The target was the cytidine and deoxycytidylate deaminase zinc-binding region from Aeromonadales.

Target sequence: MTQDFIRPSKDESFMEIAQAVSMRSTCIRRRYGAVIVSKDGRIVATGYNGAPRHRANCSDLKSCLRAELKIKPGTHYELCRAVHAEANAIINGNPLDIVGGTLYLAGTDAATNKPTAQMRPCAMCERLILNAQITRVVLRDENGNLISVNPLDWDDDIVKRYEIEHQKIN

Starting minibinder: GPSENNRRFKRLLREAGETLYEGPSNDDEDADAEVRELVRQMKSLLLHHEFDDSLGPRYRFEYN

Structure prediction before any mutation:
């Protein structure tokens, strides 16, 4: 028998905390929560996606600009008025506590409050994560399983991605 | 009020993190149960109470 002990890992527990954080988000479509855990295992920062200080939240406007403009998922995130959960967590933490740490990123559907998959951060947040010297990112796949990524393993193909998106096969 | 709910959420979040930090990973069922209860309380607070969003969407934790 292969299951004598069924316990949540610490990673699963931190992900549940990140999911709870995501419920604070003011996004009307997809809510994200990020939890940064130091290399010695302490929660040192959290963030959720929402408008920056002194700006209107999408929940107050009852609208999402990306949805109104029918922006293709995965592109043009600069058109979202919210700051991403990962960015907010990194900005909010002490850099010395973040170095070598783990970032847990959870998604929650705003309409149902149910967990959603997040296979990777957006490209901008990947760069912030690298500069913050975070060494592990934990995400949830389409089956609800945890995946763990070393940011140094993300390929650096921004030029290739740009060429693919803007290059016509003619 | 809404500001107190922000503080309650932060306290629960800090407590869950400290419980995970201090508990052994393999056989500390009391710590596991405490974390599950703290997360339940966090979610309950979020579902049933209003929060102050004026400070932006982040919480900072400082130790010592």
């Amino acid at each position: 028998m292969t299951q004598d002990f069924i316990r949540p890992s610490k990673d699963e527990s931190f992900m549940e905390i990140a999911q709870a954080v995501s419920m604070r988000s003011t996004c009307i479509r997809r809510r994200y929560g990020a939890v940064i855990v130091s290399k010695d295992g302490r929660i040192v920062a959290t963030g959720y996606n929402g408008a920056p200080r002194h700006r209107a939240n999408c929940s107050d406007l009852k609208s999402c600009l990306r949805a109104e403009l029918k922006i293709k998922p995965g592109t043009h995130y600069e058109l979202c008025r919210a700051v991403h959960a990962e960015a907010n967590a990194i900005i909010n933490g002490n850099p010395l506590d973040i170095v070598g740490g783990t970032l847990y990123l959870a998604g929650t559907d705003a309409a149902t409050n149910k967990p959603t998959a997040q296979m990777r951060p957006c490209a901008m947040c990947e760069r912030l994560i690298l500069n913050a010297q975070i060494t592990r990112v934990v995400l949830r796949d389409e089956n609800g399983n945890l995946i763990s990524v070393n940011p140094l393993d993300w390929d650096d193909d921004i030029v290739k991605r740009y060429e693919i998106e803007h290059q016509k096969i003619n | 009020g809404p500001s107190e709910n922000n503080r309650r959420f932060k306290r629960l979040l800090r407590e869950a993190g400290e419980t995970l930090y201090e508990g052994p990973s393999n056989d500390d069922e009391d710590a596991d149960a405490e974390v599950r209860e703290l997360v339940r309380q966090m979610k309950s607070l979020l579902l049933h109470h209003e929060f102050d969003d004026s400070l932006g969407p982040r919480y900072r934790f400082e130790y010592n």

Every structure and binding effect described here was predicted by computation, and none was measured.

## Mutant 1: N26G

We begin with N26G, a swap in a binder loop, which left predicted binding about where it was. The asparagine had only grazed target R7, and the glycine made a backbone hydrogen bond to it. Elsewhere, binder Y63 picked up target V44 while binder R58 lost target N88. The starting sequence remained the working design.

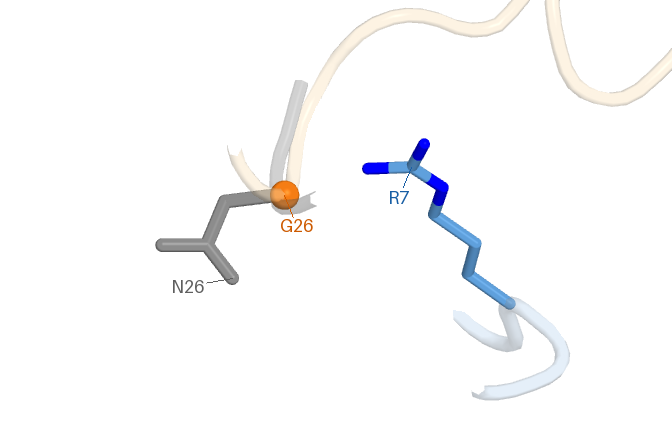
N26G beside target R7, with the old side chain in gray, the new one in orange and target residues in blue. Each close-up shows one of several predicted models, with close polar atoms joined by dashes; the text follows the consensus of the predictions, so the two can differ.

## Mutant 2: L46P

L46P, in the binder's second helix, was predicted to diminish binding severely. The leucine had rested against target A20, M23 and R24, but the mutant could not be placed on the target with confidence. Proline lacks the backbone NH that a helix uses for hydrogen bonding, so it probably distorted this part of the binding face. The swap was dropped.

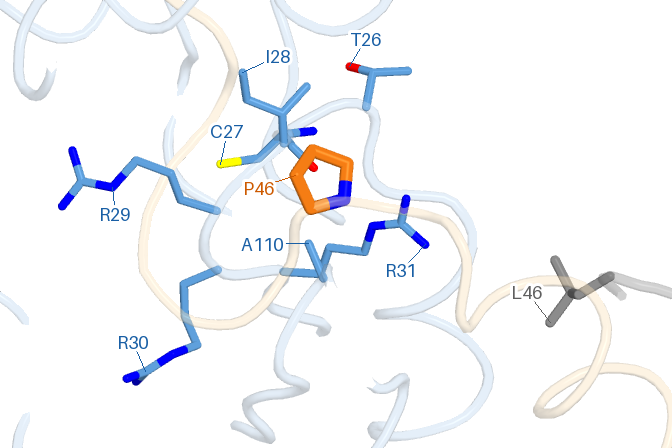
L46P laid onto the earlier design's pose, with target T26 through R31 and A110.

## Mutant 3: D32L

With D32L, earlier in that helix, the modelled interface improved. The aspartate had brushed target R7, and the leucine lay just within reach of target P8 and S13. The neighbouring loop gained a backbone hydrogen bond from binder P24 to target K10 and contact between binder N26 and target S9, though binder R58 lost target N88. Trading a charge for a nonpolar group may have helped this edge settle. The mutant became the working design.

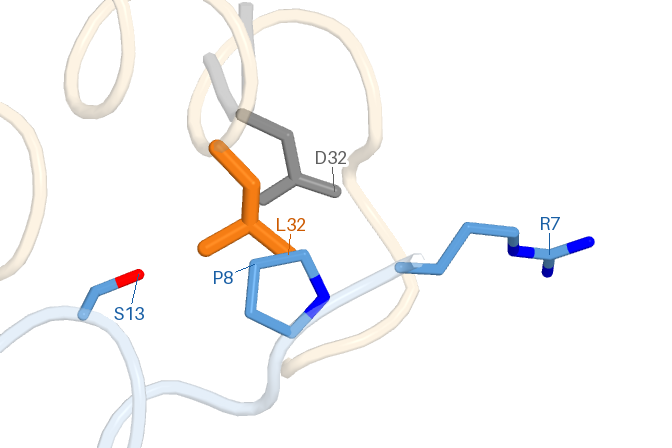
D32L with target R7, P8 and S13.

## Mutant 4: N26D

The loop swap N26D made little difference to predicted binding. The asparagine had been leaning on target S9 and hydrogen bonding to the backbone of target K10. Aspartate, whose charged side chain cannot donate a hydrogen bond, merely skimmed target R7, S9 and K10. Binder P24 also lost its bond to target K10, and binder L13 left target I17. These losses apparently cost little, and the working design stood.

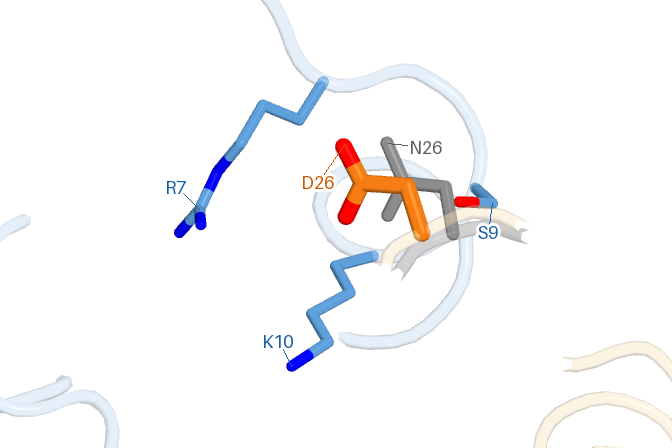
N26D near target R7, S9 and K10.

## Mutant 5: R58G

R58G, in the binder's strand, was predicted to boost binding. The arginine had packed against target N92 and hydrogen bonded to it, but had also held its positive charge close to target R53. Glycine made only glancing contact with target T46, G47, Y48 and N92, and binder L13 lost target I17 and I43. Relief from charge repulsion plausibly outweighed the missing contacts. The working design now carried D32L+R58G.

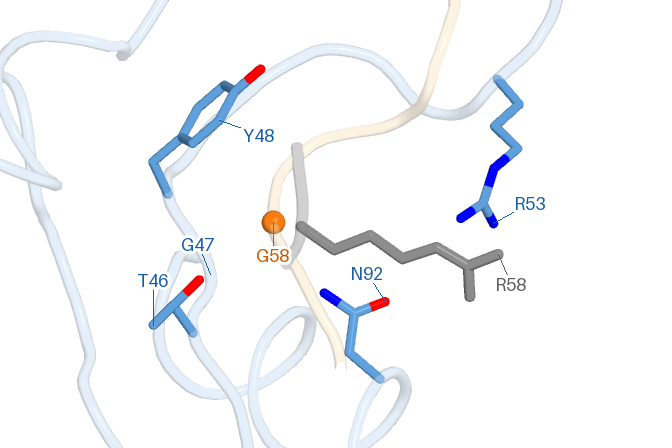
R58G among target T46, G47, Y48, R53 and N92.

## Mutant 6: L46V

The modelled interface improved with L46V in the second helix. Valine gave up the leucine's contact with target A20 but held on to M23 and R24. Binder L13 regained target I17 and I43, and binder D27 formed a salt bridge with target R7. Against that, binder P24 lost its bond to target K10, and binder D53 its salt bridge with target R24. Perhaps the shorter hydrophobic side chain let the helices seat more comfortably. L46V joined the working design.

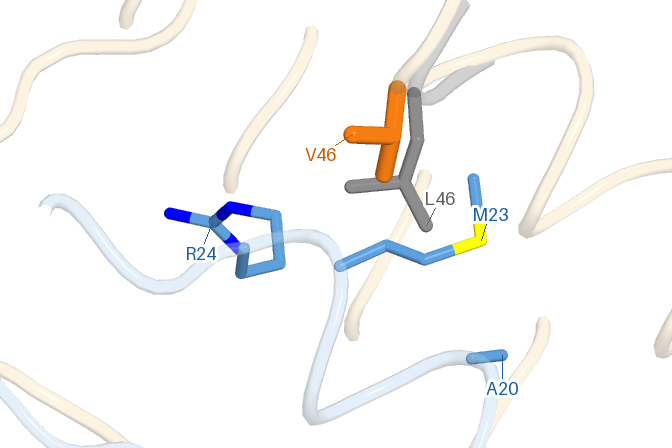
L46V facing target A20, M23 and R24.

## Mutant 7: N26D

On this updated background, N26D left the modelled interface about as good as before. The asparagine's contact with target S9 and its bond to the target K10 backbone gave way to a faint touch on target R7. Binder P24 came to rest on target K10, while binder D27 lost its salt bridge to target R7. The swap was not retained.

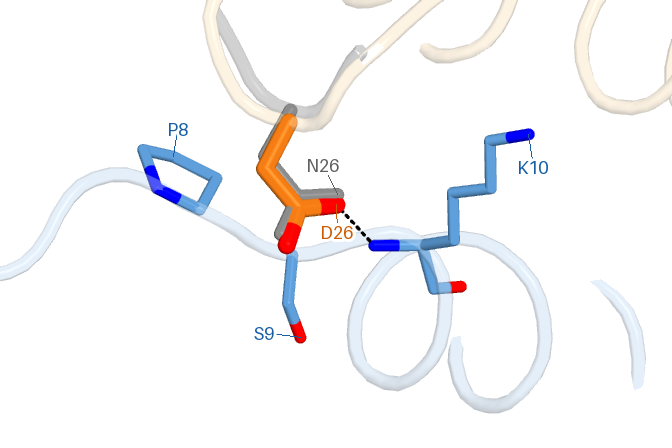
N26D alongside target P8, S9 and K10.

## Mutant 8: V35A

Trimming a side chain in the second helix with V35A was predicted neither to boost nor to diminish binding appreciably. The valine had scarcely reached target S13, and the alanine had no consistent partner, so there was probably little to lose directly. Binder N26 also let go of target S9 and K10. The working design kept its valine.

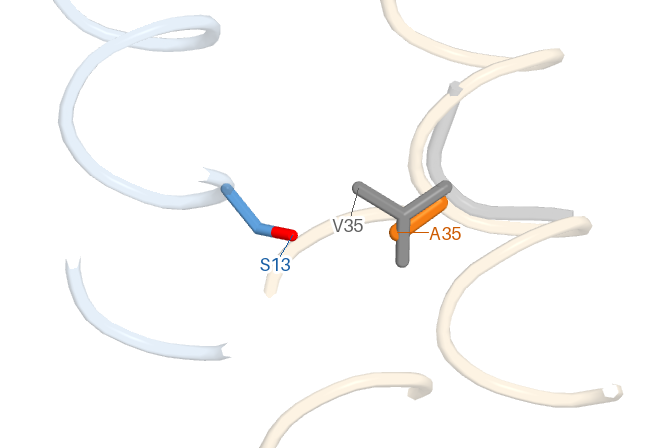
V35A with target S13.

## Mutant 9: N26L

Predicted binding held steady with N26L. The leucine made no lasting contact with the target, abandoning the asparagine's interactions with target S9 and K10. Glycine, aspartate and leucine had now each matched asparagine, which suggested that this loop side chain contributed little. The working design was unchanged.

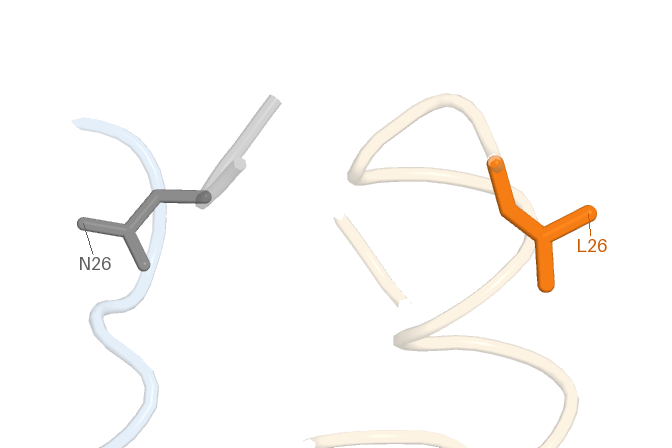
N26L, with the old binder laid onto the new pose and no target residue near enough to draw.

## Mutant 10: G23A

G23A, in the same loop, was predicted to boost binding. The glycine had made a backbone hydrogen bond to target K10, which the alanine only brushed. Binder N26, however, traded its earlier contacts with target S9 and K10 for a backbone-to-backbone bond with K10. Binder L32 settled on target S9 and binder V35 on target I17, while binder Y59 lost its hydrogen bond to target R24. Alanine restricts the backbone more than glycine and may have favored a better-fitting loop. The working design became G23A+D32L+L46V+R58G.

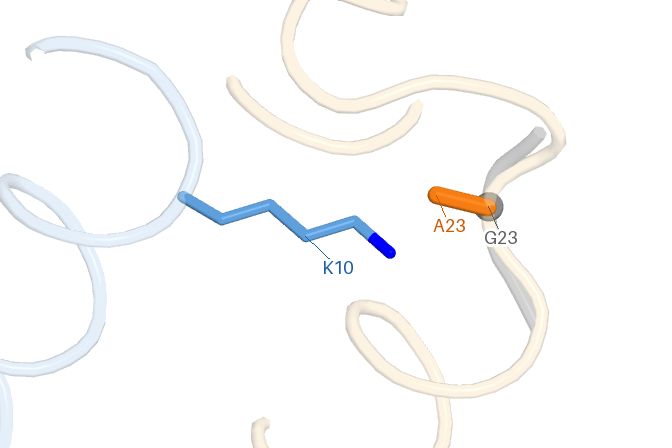
G23A next to target K10.

## Mutant 11: P57V

Just before the binder's strand, P57V produced no clear change in predicted binding. Valine preserved the proline's backbone pairing with target Y48 and its packing against target Y48 and N88, and also reached target G50. Hydrogen bonds appeared from binder Y59 to target R24 and from binder R60 to the target G93 backbone. The contacts common to both residues may have been the ones that mattered. Proline stayed.

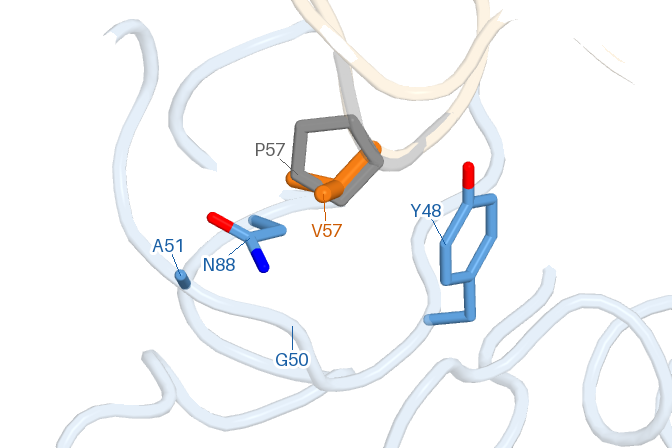
P57V with target Y48, G50, A51 and N88.

## Mutant 12: L32W

The modelled interface neither improved nor deteriorated noticeably with L32W in the second helix. Where leucine had lain against target S9, tryptophan lay against target P8, and binder N26 gained a hydrogen bond to the target K10 backbone. This position seemed to accept either hydrophobic residue without rewarding extra bulk. The working design retained leucine.

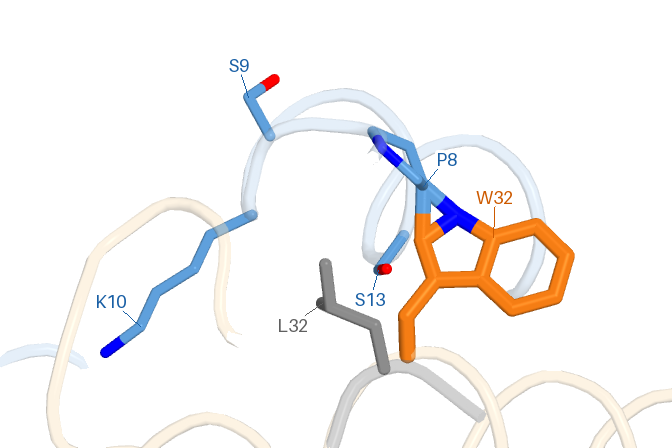
L32W beside target P8, S9, K10 and S13.

## Mutant 13: F61Y

Adding a hydroxyl in the strand, through F61Y, was roughly neutral for predicted binding. Both rings covered target I43 and V44, and both residues paired with the V44 backbone. Tyrosine extended the contact to target A45 and T46, while binder R60 shifted its packing from target N92 to N94 and bonded to the target G93 backbone. Either aromatic ring appeared to serve, and phenylalanine was kept.

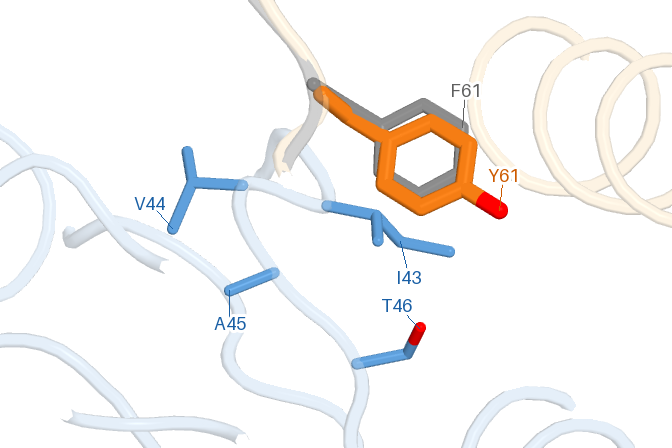
F61Y against target I43, V44, A45 and T46.

## Mutant 14: L47E

L47E put a charge on the second helix, and predicted binding hardly moved. Glutamate rested on target M23 as leucine had, perhaps using the nonpolar stem of its side chain. Target R24 gained a hydrogen bond from binder Y59 but lost its salt bridge with binder D53, which had reappeared in the working design. Those changes may have offset each other. The swap was set aside.

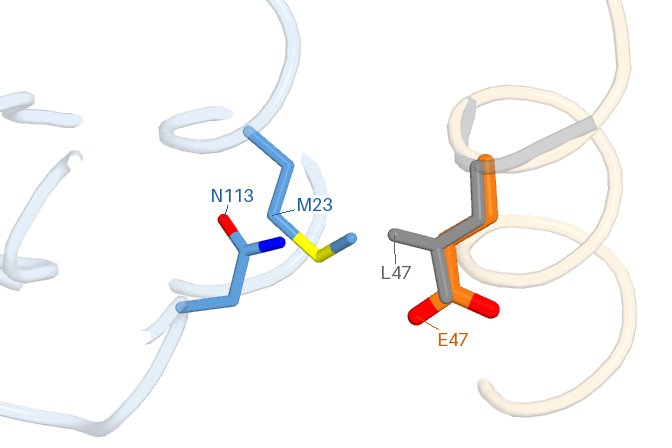
L47E with target M23 and N113.

## Mutant 15: S25W

For the loop swap S25W, the prediction was essentially unchanged binding. Serine and tryptophan alike only skimmed target K10, although binder A23 and N26 each gained a hydrogen bond with that residue. The large ring apparently found no surface to bury itself against, and the working design kept serine.

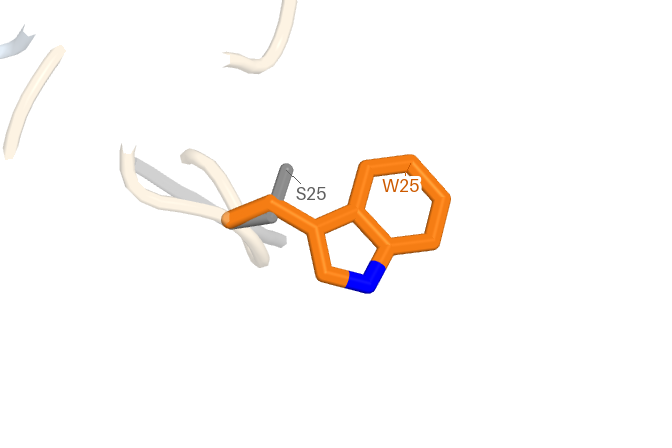
S25W, with no target residue close enough to be shown.

## Mutant 16: G17I

With G17I, in the binder's first helix, the modelled interface deteriorated. Glycine had been at the edge of contact with target I43, whereas isoleucine pressed against both R42 and I43. Its neighbours lost out: binder L13 came off target I43 and T46, and binder A16 came off target I17. The branched side chain probably acted as a wedge under the helix. The swap was rejected.

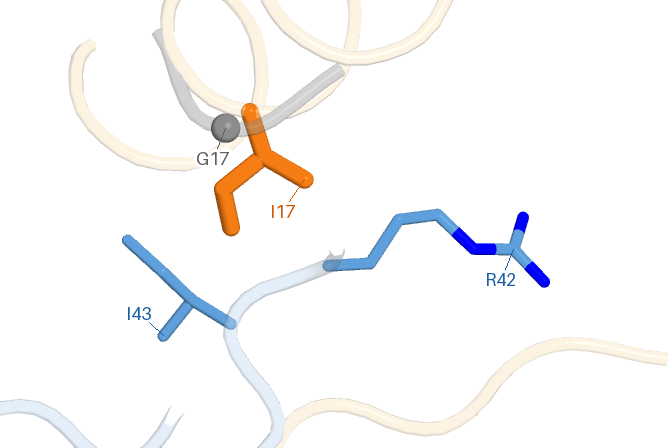
G17I opposite target R42 and I43.

## What the predictions favored

The best design overall carried G23A+D32L+L46V+R58G. Its interface was modelled with confidence, and it was predicted to bind far better than the starting sequence.

Final sequence: GPSENNRRFKRLLREAGETLYEAPSNDDEDALAEVRELVRQMKSLVLHHEFDDSLGPGYRFEYN

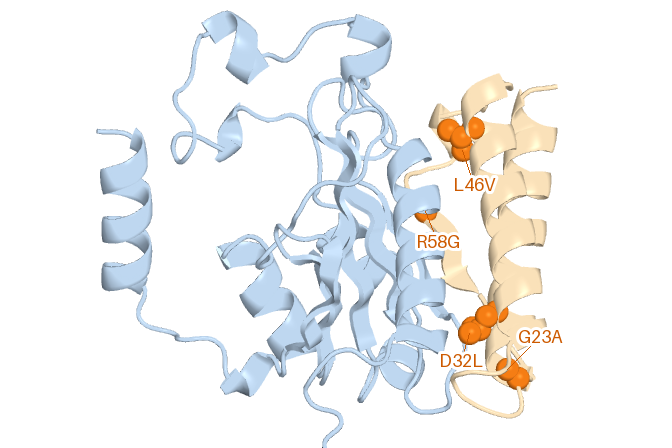
The whole final complex, with the target in pale blue, the binder in pale orange and the side chains that differ from the start as orange spheres.

So what did this target want? The predictions favored a largely hydrophobic face on the two helices. On the first, binder F9, L13, A16 and L20 covered a patch including target F14, I17, V21 and I43. On the second, binder V35, V39, M42 and V46 lay along target I17, A20, M23 and R24. Beside them, binder P57, Y59 and F61 paired backbones with target Y48, T46 and V44, and the acidic binder residues E18 and D53 met target R42 and R24. Most of these positions were never varied, so their roles rested on the models alone.

Among the binder positions tested, the predictions favored a compact hydrophobic residue at 46, a nonpolar one at 32, alanine over glycine at 23, and glycine over arginine at 58. Either aromatic ring suited 61, and the swaps tried at 25, 26, 35, 47 and 57 were tolerated without benefit. The things to avoid were proline in the helix at 46, bulk at 17 and, most likely, a positive charge near target R53.